Side-chain swaps in an antibody Fv directed at HypA

The target is the hydrogenase maturation factor HypA from Limnothrix: MHELGITQELVRLALAQAQGAPIRRLGLAVGALSGISTEAIAFCFGPCAMGTALEGAELDITIVPGRARCHHCGRDFPLDDVVGICPHCNSLDWAIEAGQDLILKTLEIIPCA

The starting binder is an antibody Fv: VH: QVQLQESGPGLVAPSQSLSITCTVSGFSLTSNEVNWVRQPPGKGLEWLGMIYANGNTRYNSALKSRLSISKDNSKSQVFLKMNSLHTDDTARYYCARESSSALDYWGQGTTLTVSS VL: DIVLTQSPASLSASVGETVTITCRASGNVDKYLAWYQQKQGKSPQLLVYSASYLADGVPSRFSGSGSGTQYSLKINSLQPEDFGSYYCQHNLKEQLTFGGGTKLEIK

Predicted complex (target, then binder):
């Protein structure tokens, strides 16, 4: 399952960004069109974080809805699948503007007081 | 911050024309669509028409012969004109931004009363 | 032209109850359906777009569902601020149409 590998890489990147600081919360934005299961990421996170500065951290996942813009009529529209037509003019000539990416959005460290 | 604000004449006589201005901020009219919607007192919402980012327009087919929508991109203003007013055109008039096929931001609306 | 029929036209419920409002389209709208809340004297506010996606800032007690011609808005554990009118809307091709509305009142 590639979500395990993705989760391992996210943990690695978050730990590198925190440079050893303990982490309270990790915010992840997952595109709805990315093909990535948010449930699988959430399931893998605990085991992948065990024994690291991420152990016990909260994982906040936000789904970024798919959005496209039609090149024929110029309107944007929601997109649930990477295949389809513009709902406004039936054109096949459109491009995805949002919902394909996986982004580590936020990293909240526990401050040294 | 995205905002839309309608301004209009308030009271107009029958057979006259309506002109309402929608002033927008927090987004560009060159990359966004704006829709016009009205609501008669105590009644539901009725779509009037829209203007595309590229300036093309579409209208409610029942009202198309009386409606004109235009804009000035540099002034961030959208204009609604309606001719040959009837008392049935008494309503609150809204402009709203379109995103993902829905109307995500609305103005507060301006009331038009058509009365002798 | 696609006509949206909302039911019920009005509904009385108590705080803490769960309610469901339905929207039936006369033709397939393919999940291009939105829901709006309008409190008395205020502008409509977007609640749901694409049938099931919550707009920013909308509480999770709201949920939308449906496909084809049948759509629903569900409000779990009603709060005092949830009373008002609700409208469904489709936006397909060169048409944008609202449902007739559902007025949600305190029992």

The site centres on a target strand running from Gly74 to Pro78, flanked by Pro65, Arg67, Arg69 and a loop bearing Pro87 and His88. VH gathers mainly around Arg75, while VL lies against the prolines. Numbering is sequential along each chain rather than by an antibody scheme; binder residues are labelled VH or VL, and unlabelled residues belong to HypA. All structures and effects on binding are computed, not measured. Each mutant is built from and compared with the best design so far, called the reference.

1. The first mutant has glycine in place of VL Lys93, a CDR-L3 residue whose backbone hydrogen-bonds to Arg75, Pro87 and His88. It is predicted to bind more tightly than the starting design and becomes the reference. Glycine keeps the same bonds, so the contacts do not explain the gain; removing a positive charge near Arg75, or freeing the backbone, may help.

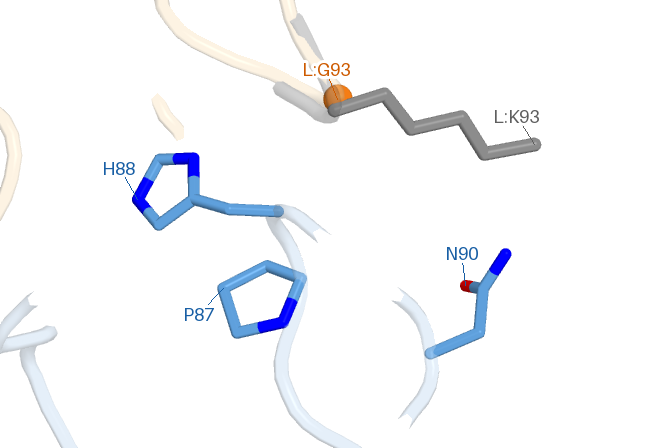
Glycine in place of VL Lys93 near Pro87 and His88, with the old side chain gray, the new residue orange and target residues blue. The close-ups each come from a single predicted structure, whose polar contacts are dashed; the text goes by what most predictions agree on, which may be fewer bonds.

2. Alanine goes in place of VH Ser100, which sits in CDR-H3 against Pro78 and makes a backbone hydrogen bond to Asp76. Should this swap be made, recognition is expected to continue essentially unaltered, and the reference stands. Alanine preserves both contacts, suggesting that the hydroxyl is dispensable. Elsewhere, VH Ser99 gains a bond to Arg67, while backbone bonds from VH Ser31 to Arg69 and VL Gly93 to Arg75 disappear.

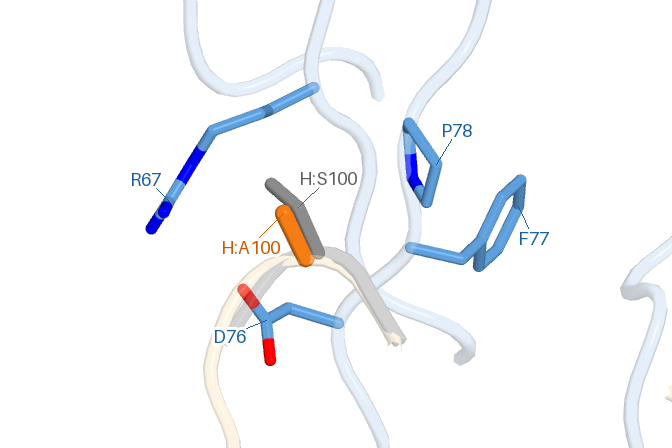
Alanine in place of VH Ser100, beside Asp76 and Pro78.

3. Asparagine goes in place of VH Ser101, which rests on Pro78 and hydrogen-bonds to His88. This mutant is predicted to lose a great deal of affinity. No reliable complex emerges, but the longer amide plausibly crowds a space that suits serine.

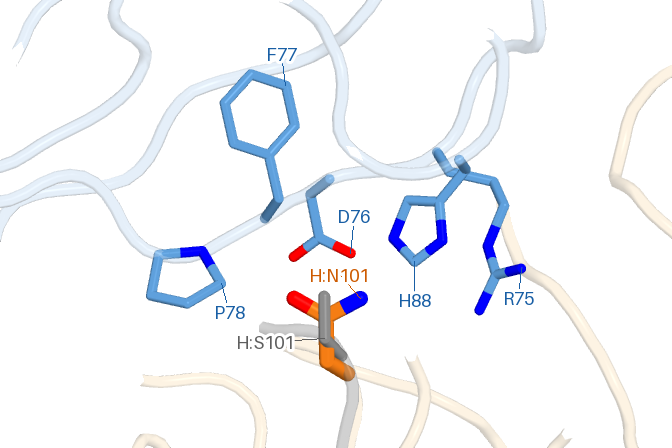
Asparagine in place of VH Ser101, near Pro78 and His88.

4. This mutant combines valine in place of VH Ser31, threonine in place of VH Ser100 and tryptophan in place of VL Asp56. The serines bond through their backbones to Arg69 and Asp76 respectively, the latter also touching Pro78; the aspartate has no stable partner. Modelled binding deteriorates. Both backbone bonds survive and VH Ser99 gains a bond to Asp76, but threonine leans on Arg67 instead of Pro78, and tryptophan finds no lasting contact. The loss cannot be assigned to one swap.

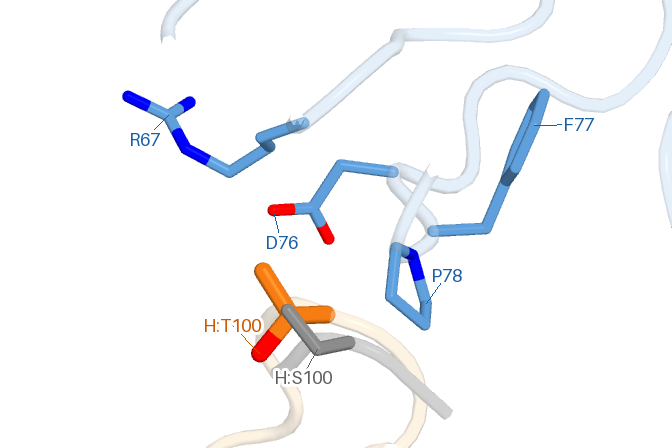
Threonine in place of VH Ser100, with Arg67, Asp76 and Pro78.

5. Leucine in place of VH Ser31 accompanies valine in place of VL Tyr53 and serine in place of VL Gly93. The old residues meet Arg69, Pro65, and the Arg75, Pro87 and His88 cluster, respectively. With these swaps, the binder is predicted to underperform the reference. Its placement is uncertain; valine may be too short to cover Pro65, though either companion swap could be responsible.

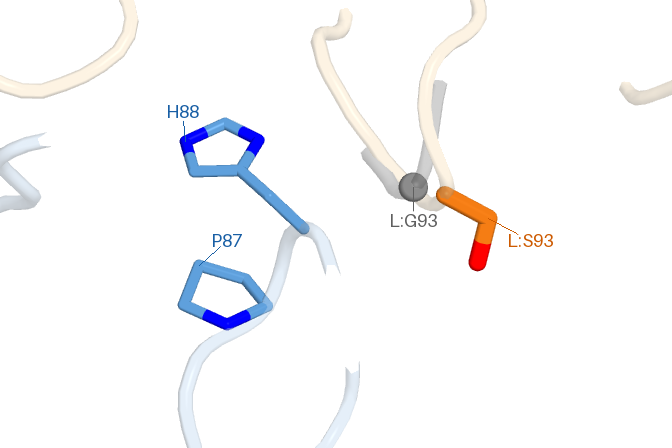
Serine in place of VL Gly93, beside Pro87 and His88.

6. Tyrosine goes in place of VH Glu33, asparagine in place of VL Ser50 and alanine in place of VL Leu92. The originals lie against Arg75, Pro78 and Pro87, respectively. The prediction flags this mutant as probably looser than the reference. Without a dependable structure, crowding at the first two positions and lost nonpolar contact at the third remain conjectures.

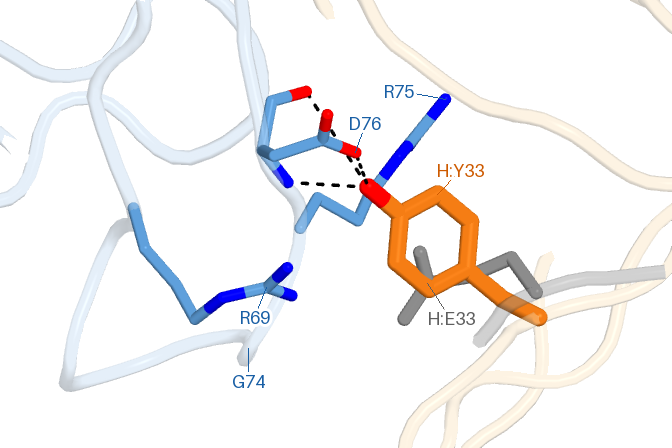
Tyrosine in place of VH Glu33, near Arg69, Arg75 and Asp76.

7. Arginine goes in place of VL Tyr32, the CDR-L1 residue spanning Pro78 and Pro87. Should this swap be made, recognition is expected to deteriorate sharply. The model settles on no clear arrangement. Aromatic rings stack well against prolines, and a flexible, charged chain is probably a poor substitute.

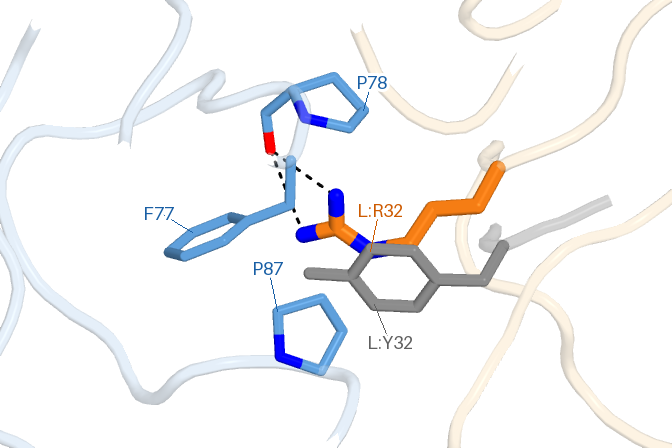
Arginine in place of VL Tyr32, with Pro78 and Pro87.

8. Proline goes in place of VH Ser100, the neighbour of Asp76 and Pro78. The mutant is predicted to lose affinity. Proline touches Arg67, Phe77 and Pro78, but the backbone bond to Asp76 vanishes, as does that from VL Gly93 to Arg75. Proline's lack of an amide hydrogen is a likely cause, and new bonds from VH Ser99 to Asp76 and VL Asn91 to His88 apparently fail to compensate.

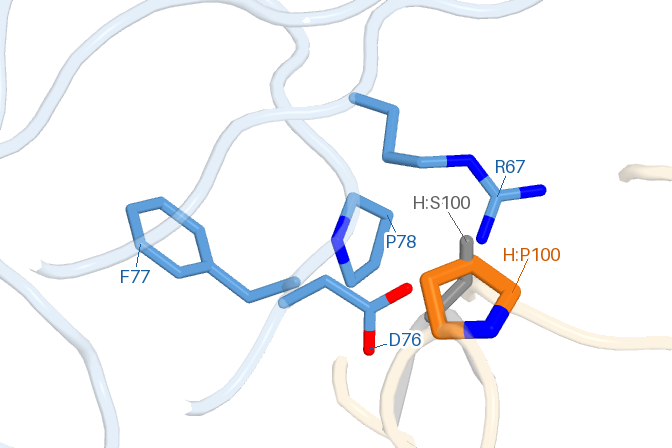
Proline in place of VH Ser100, among Arg67, Asp76, Phe77 and Pro78.

9. Aspartate goes in place of VL Ser50, a CDR-L2 residue resting on Pro78. Computed binding deteriorates greatly. No trustworthy pose results, but a carboxylate pressed against a nonpolar ring would probably shed water with little in return.

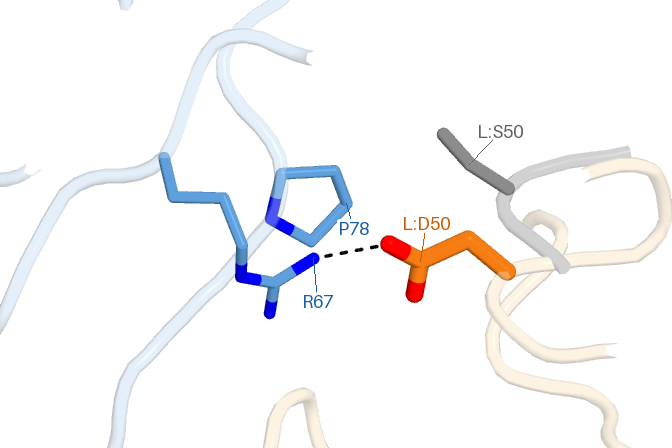
Aspartate in place of VL Ser50, near Arg67 and Pro78.

10. Tyrosine in place of VH Ser100 joins tryptophan in place of VH Ser101 and phenylalanine in place of VL Gly93. Together, the old residues contact Arg75, Asp76, Pro78, Pro87 and His88. With these rings installed, the binder is predicted to underperform the reference. Its contacts cannot be assigned reliably, though excess bulk at one or more of these close approaches is plausible.

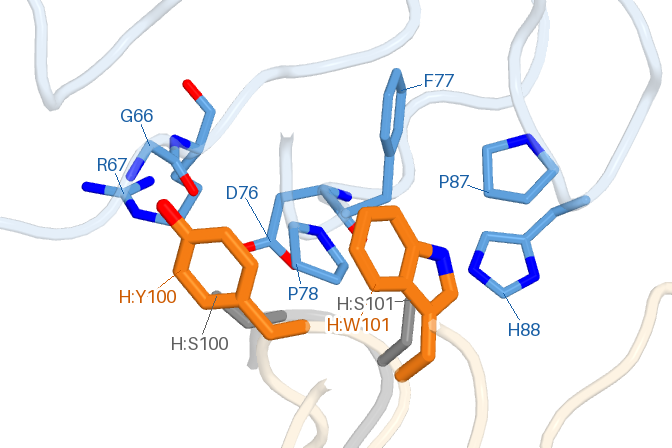
Tyrosine in place of VH Ser100 and tryptophan in place of VH Ser101, laid onto the reference pose near Asp76, Pro78 and His88.

11. Glycine goes in place of VH Ser31, aspartate in place of VH Ser101 and serine in place of VL Gly93. The first position bonds to Arg69, while the others converge on His88. The prediction flags this mutant as probably much looser, with no well-defined complex. The swap at VH Ser101 is a reasonable suspect, since similarly sized asparagine is damaging there alone.

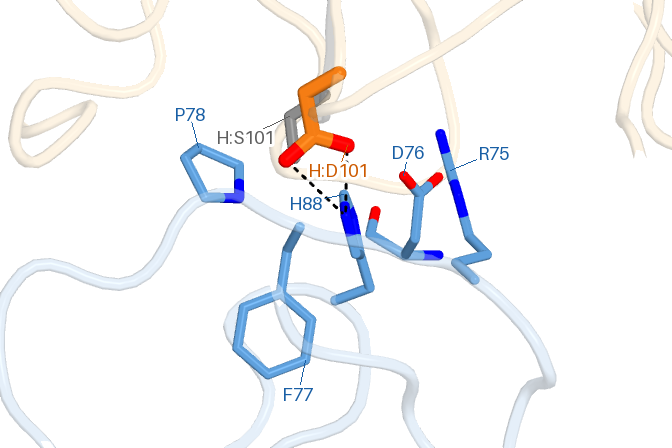
Aspartate in place of VH Ser101, near Asp76, Pro78 and His88.

12. Phenylalanine goes in place of both VH Glu33 and VL Gly93, with threonine in place of VH Tyr52. All the originals engage Arg75, and the tyrosine also touches Cys73. Should these swaps be made, recognition is expected to deteriorate severely. The pose is unresolved, but disruption of the residues enclosing Arg75 is a likely explanation.

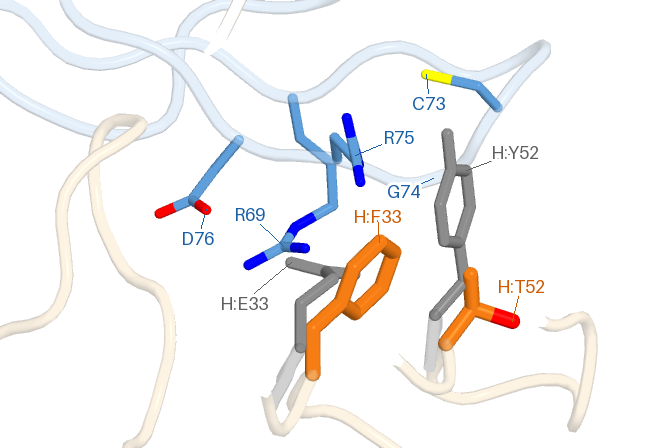
Phenylalanine in place of VH Glu33 and threonine in place of VH Tyr52, around Cys73 and Arg75.

13. Valine in place of VH Ser31 and tryptophan in place of VL Asp56 return, now with leucine in place of the framework residue VL Tyr49. The serine bonds to Arg69, the aspartate has no steady contact, and the tyrosine grazes Pro65. This mutant is predicted to gain greatly in affinity and becomes the reference. Valine keeps the backbone bond, leucine settles on Pro65, and tryptophan covers a new strand surface formed by Gly27, Leu28, Ala29, Thr62 and Lys105. VL Tyr53 also reaches Ala32 and Ile63, and VH Ser99 bonds to Asp76. Because the same tryptophan finds no partner in mutant 4, the smaller leucine may let CDR-L2 approach closely enough to bury the indole, although no swap is tested alone.

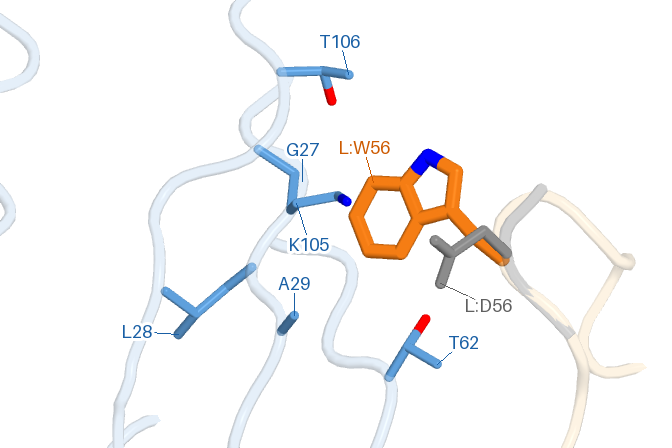
Tryptophan in place of VL Asp56, with the old binder laid onto the new pose near Gly27, Ala29, Thr62 and Lys105.

14. Glutamine goes in place of VH Glu33, threonine in place of VH Ser100 and alanine in place of VL Ser50. The glutamate touches Arg75 and forms a salt bridge with Arg69, but lies near the like-charged Asp76; both serines touch Pro78. Modelled binding improves, and this mutant becomes the reference. Glutamine trades the salt bridge for a hydrogen bond to Arg75, threonine adds Arg67 while retaining Asp76 and Pro78, and alanine stays on Pro78. VH Ser101 gains a main-chain bond with Asp76. Relieved repulsion and better nonpolar packing may both contribute, though mutant 4 shows that threonine does not guarantee a gain.

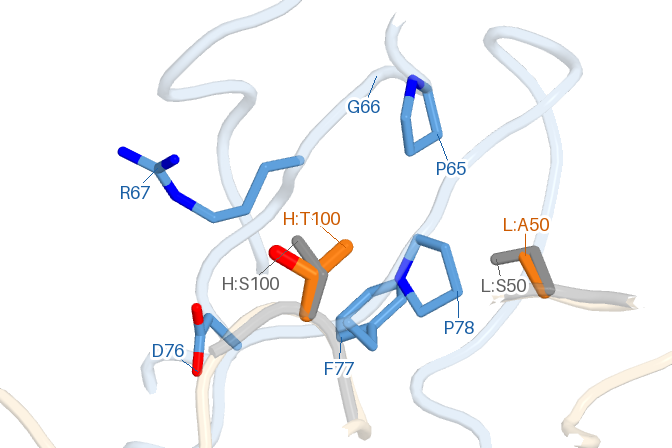
Threonine in place of VH Ser100 and alanine in place of VL Ser50, around Arg67, Asp76 and Pro78.

15. Arginine goes in place of VL Leu92, which lies against Pro87. With this swap, the binder is predicted to match the reference, which is retained. Arginine only brushes Pro87, while VL Asn91 gains a backbone bond to His88, so the leucine contact seems either minor or compensated.

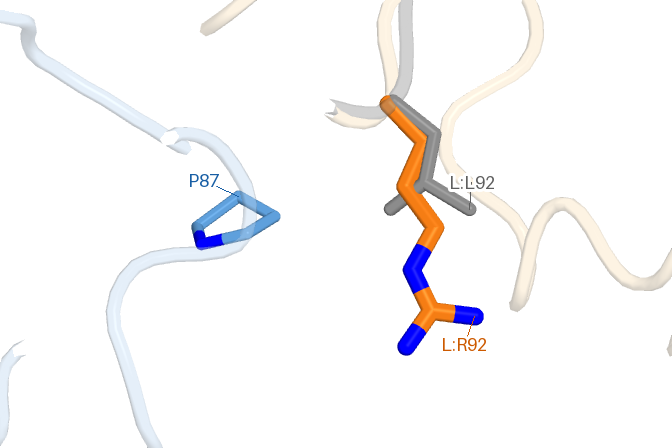
Arginine in place of VL Leu92, beside Pro87.

16. Threonine goes in place of VL Asn91, a hydrogen-bond partner of Arg75. The mutant is expected to lose affinity. Threonine scarcely reaches Arg75; VH Tyr52 loses its own bond to that residue and its contact with Cys73, and VH Ser99 releases Asp76. The asparagine may therefore hold Arg75 in position for its other partners.

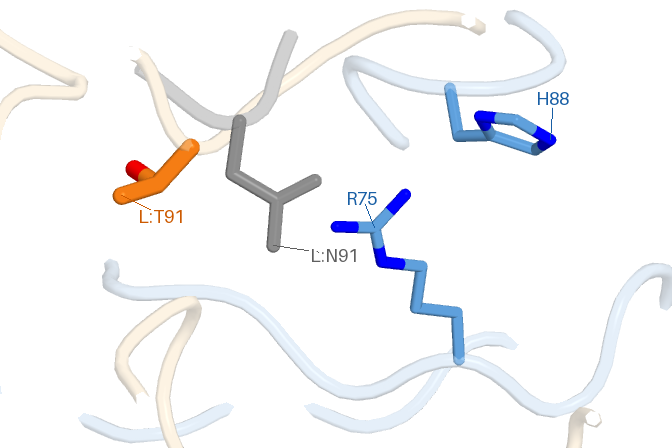
Threonine in place of VL Asn91, near Arg75 and His88.

17. Glutamate in place of VH Asn56 accompanies arginine in place of VL Leu92 and aspartate in place of VL Glu94. The asparagine has no stable contact, the leucine meets Pro87, and the old glutamate skims Arg75 and His88. The prediction flags this mutant as probably indistinguishable from the reference, which stands. The new residues touch the target lightly or not at all, suggesting peripheral positions, and VH Tyr52 leaves Cys73 without evident net cost.

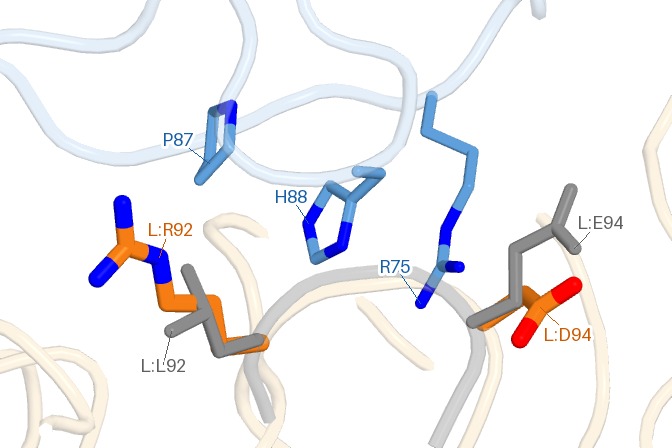
Arginine in place of VL Leu92 and aspartate in place of VL Glu94, near Arg75, Pro87 and His88.

The best design is mutant 14, which also carries the swaps of mutants 1 and 13 and is predicted to bind far better than the start, through a confidently modelled interface: VH: QVQLQESGPGLVAPSQSLSITCTVSGFSLTVNQVNWVRQPPGKGLEWLGMIYANGNTRYNSALKSRLSISKDNSKSQVFLKMNSLHTDDTARYYCARESTSALDYWGQGTTLTVSS VL: DIVLTQSPASLSASVGETVTITCRASGNVDKYLAWYQQKQGKSPQLLVLAASYLAWGVPSRFSGSGSGTQYSLKINSLQPEDFGSYYCQHNLGEQLTFGGGTKLEIK

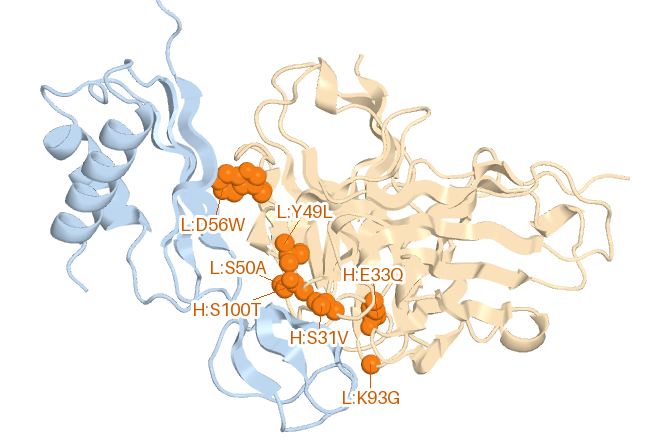
The final complex, with HypA pale blue, the binder pale orange and side chains that differ from the start as orange spheres.

The predictions favor a binder that encloses Arg75, using a salt bridge from VH Glu98, hydrogen bonds from VH Gln33, VH Tyr52 and VL Asn91, and packing from VH Met50. Alongside, they favor compact residues that preserve hydrogen bonding: VH Thr100 and VH Ser101 at Asp76, and VL Gly93 at Pro87 and His88. The target's prolines appear to suit uncharged partners, with aromatic VL Tyr32 across Pro78 and Pro87 and small VL Ala50 on Pro78. The largest predicted gain accompanies VL Leu49 and VL Trp56, which, with VL Tyr53, extend nonpolar contact from Pro65 onto the adjoining strands.

The predictions disfavor proline at VH position 100, larger residues at VH 101, arginine at VL 32, aspartate at VL 50 and loss of the amide at VL 91. They are more permissive at VH 56, VL 92 and VL 94, on the rim of the interface.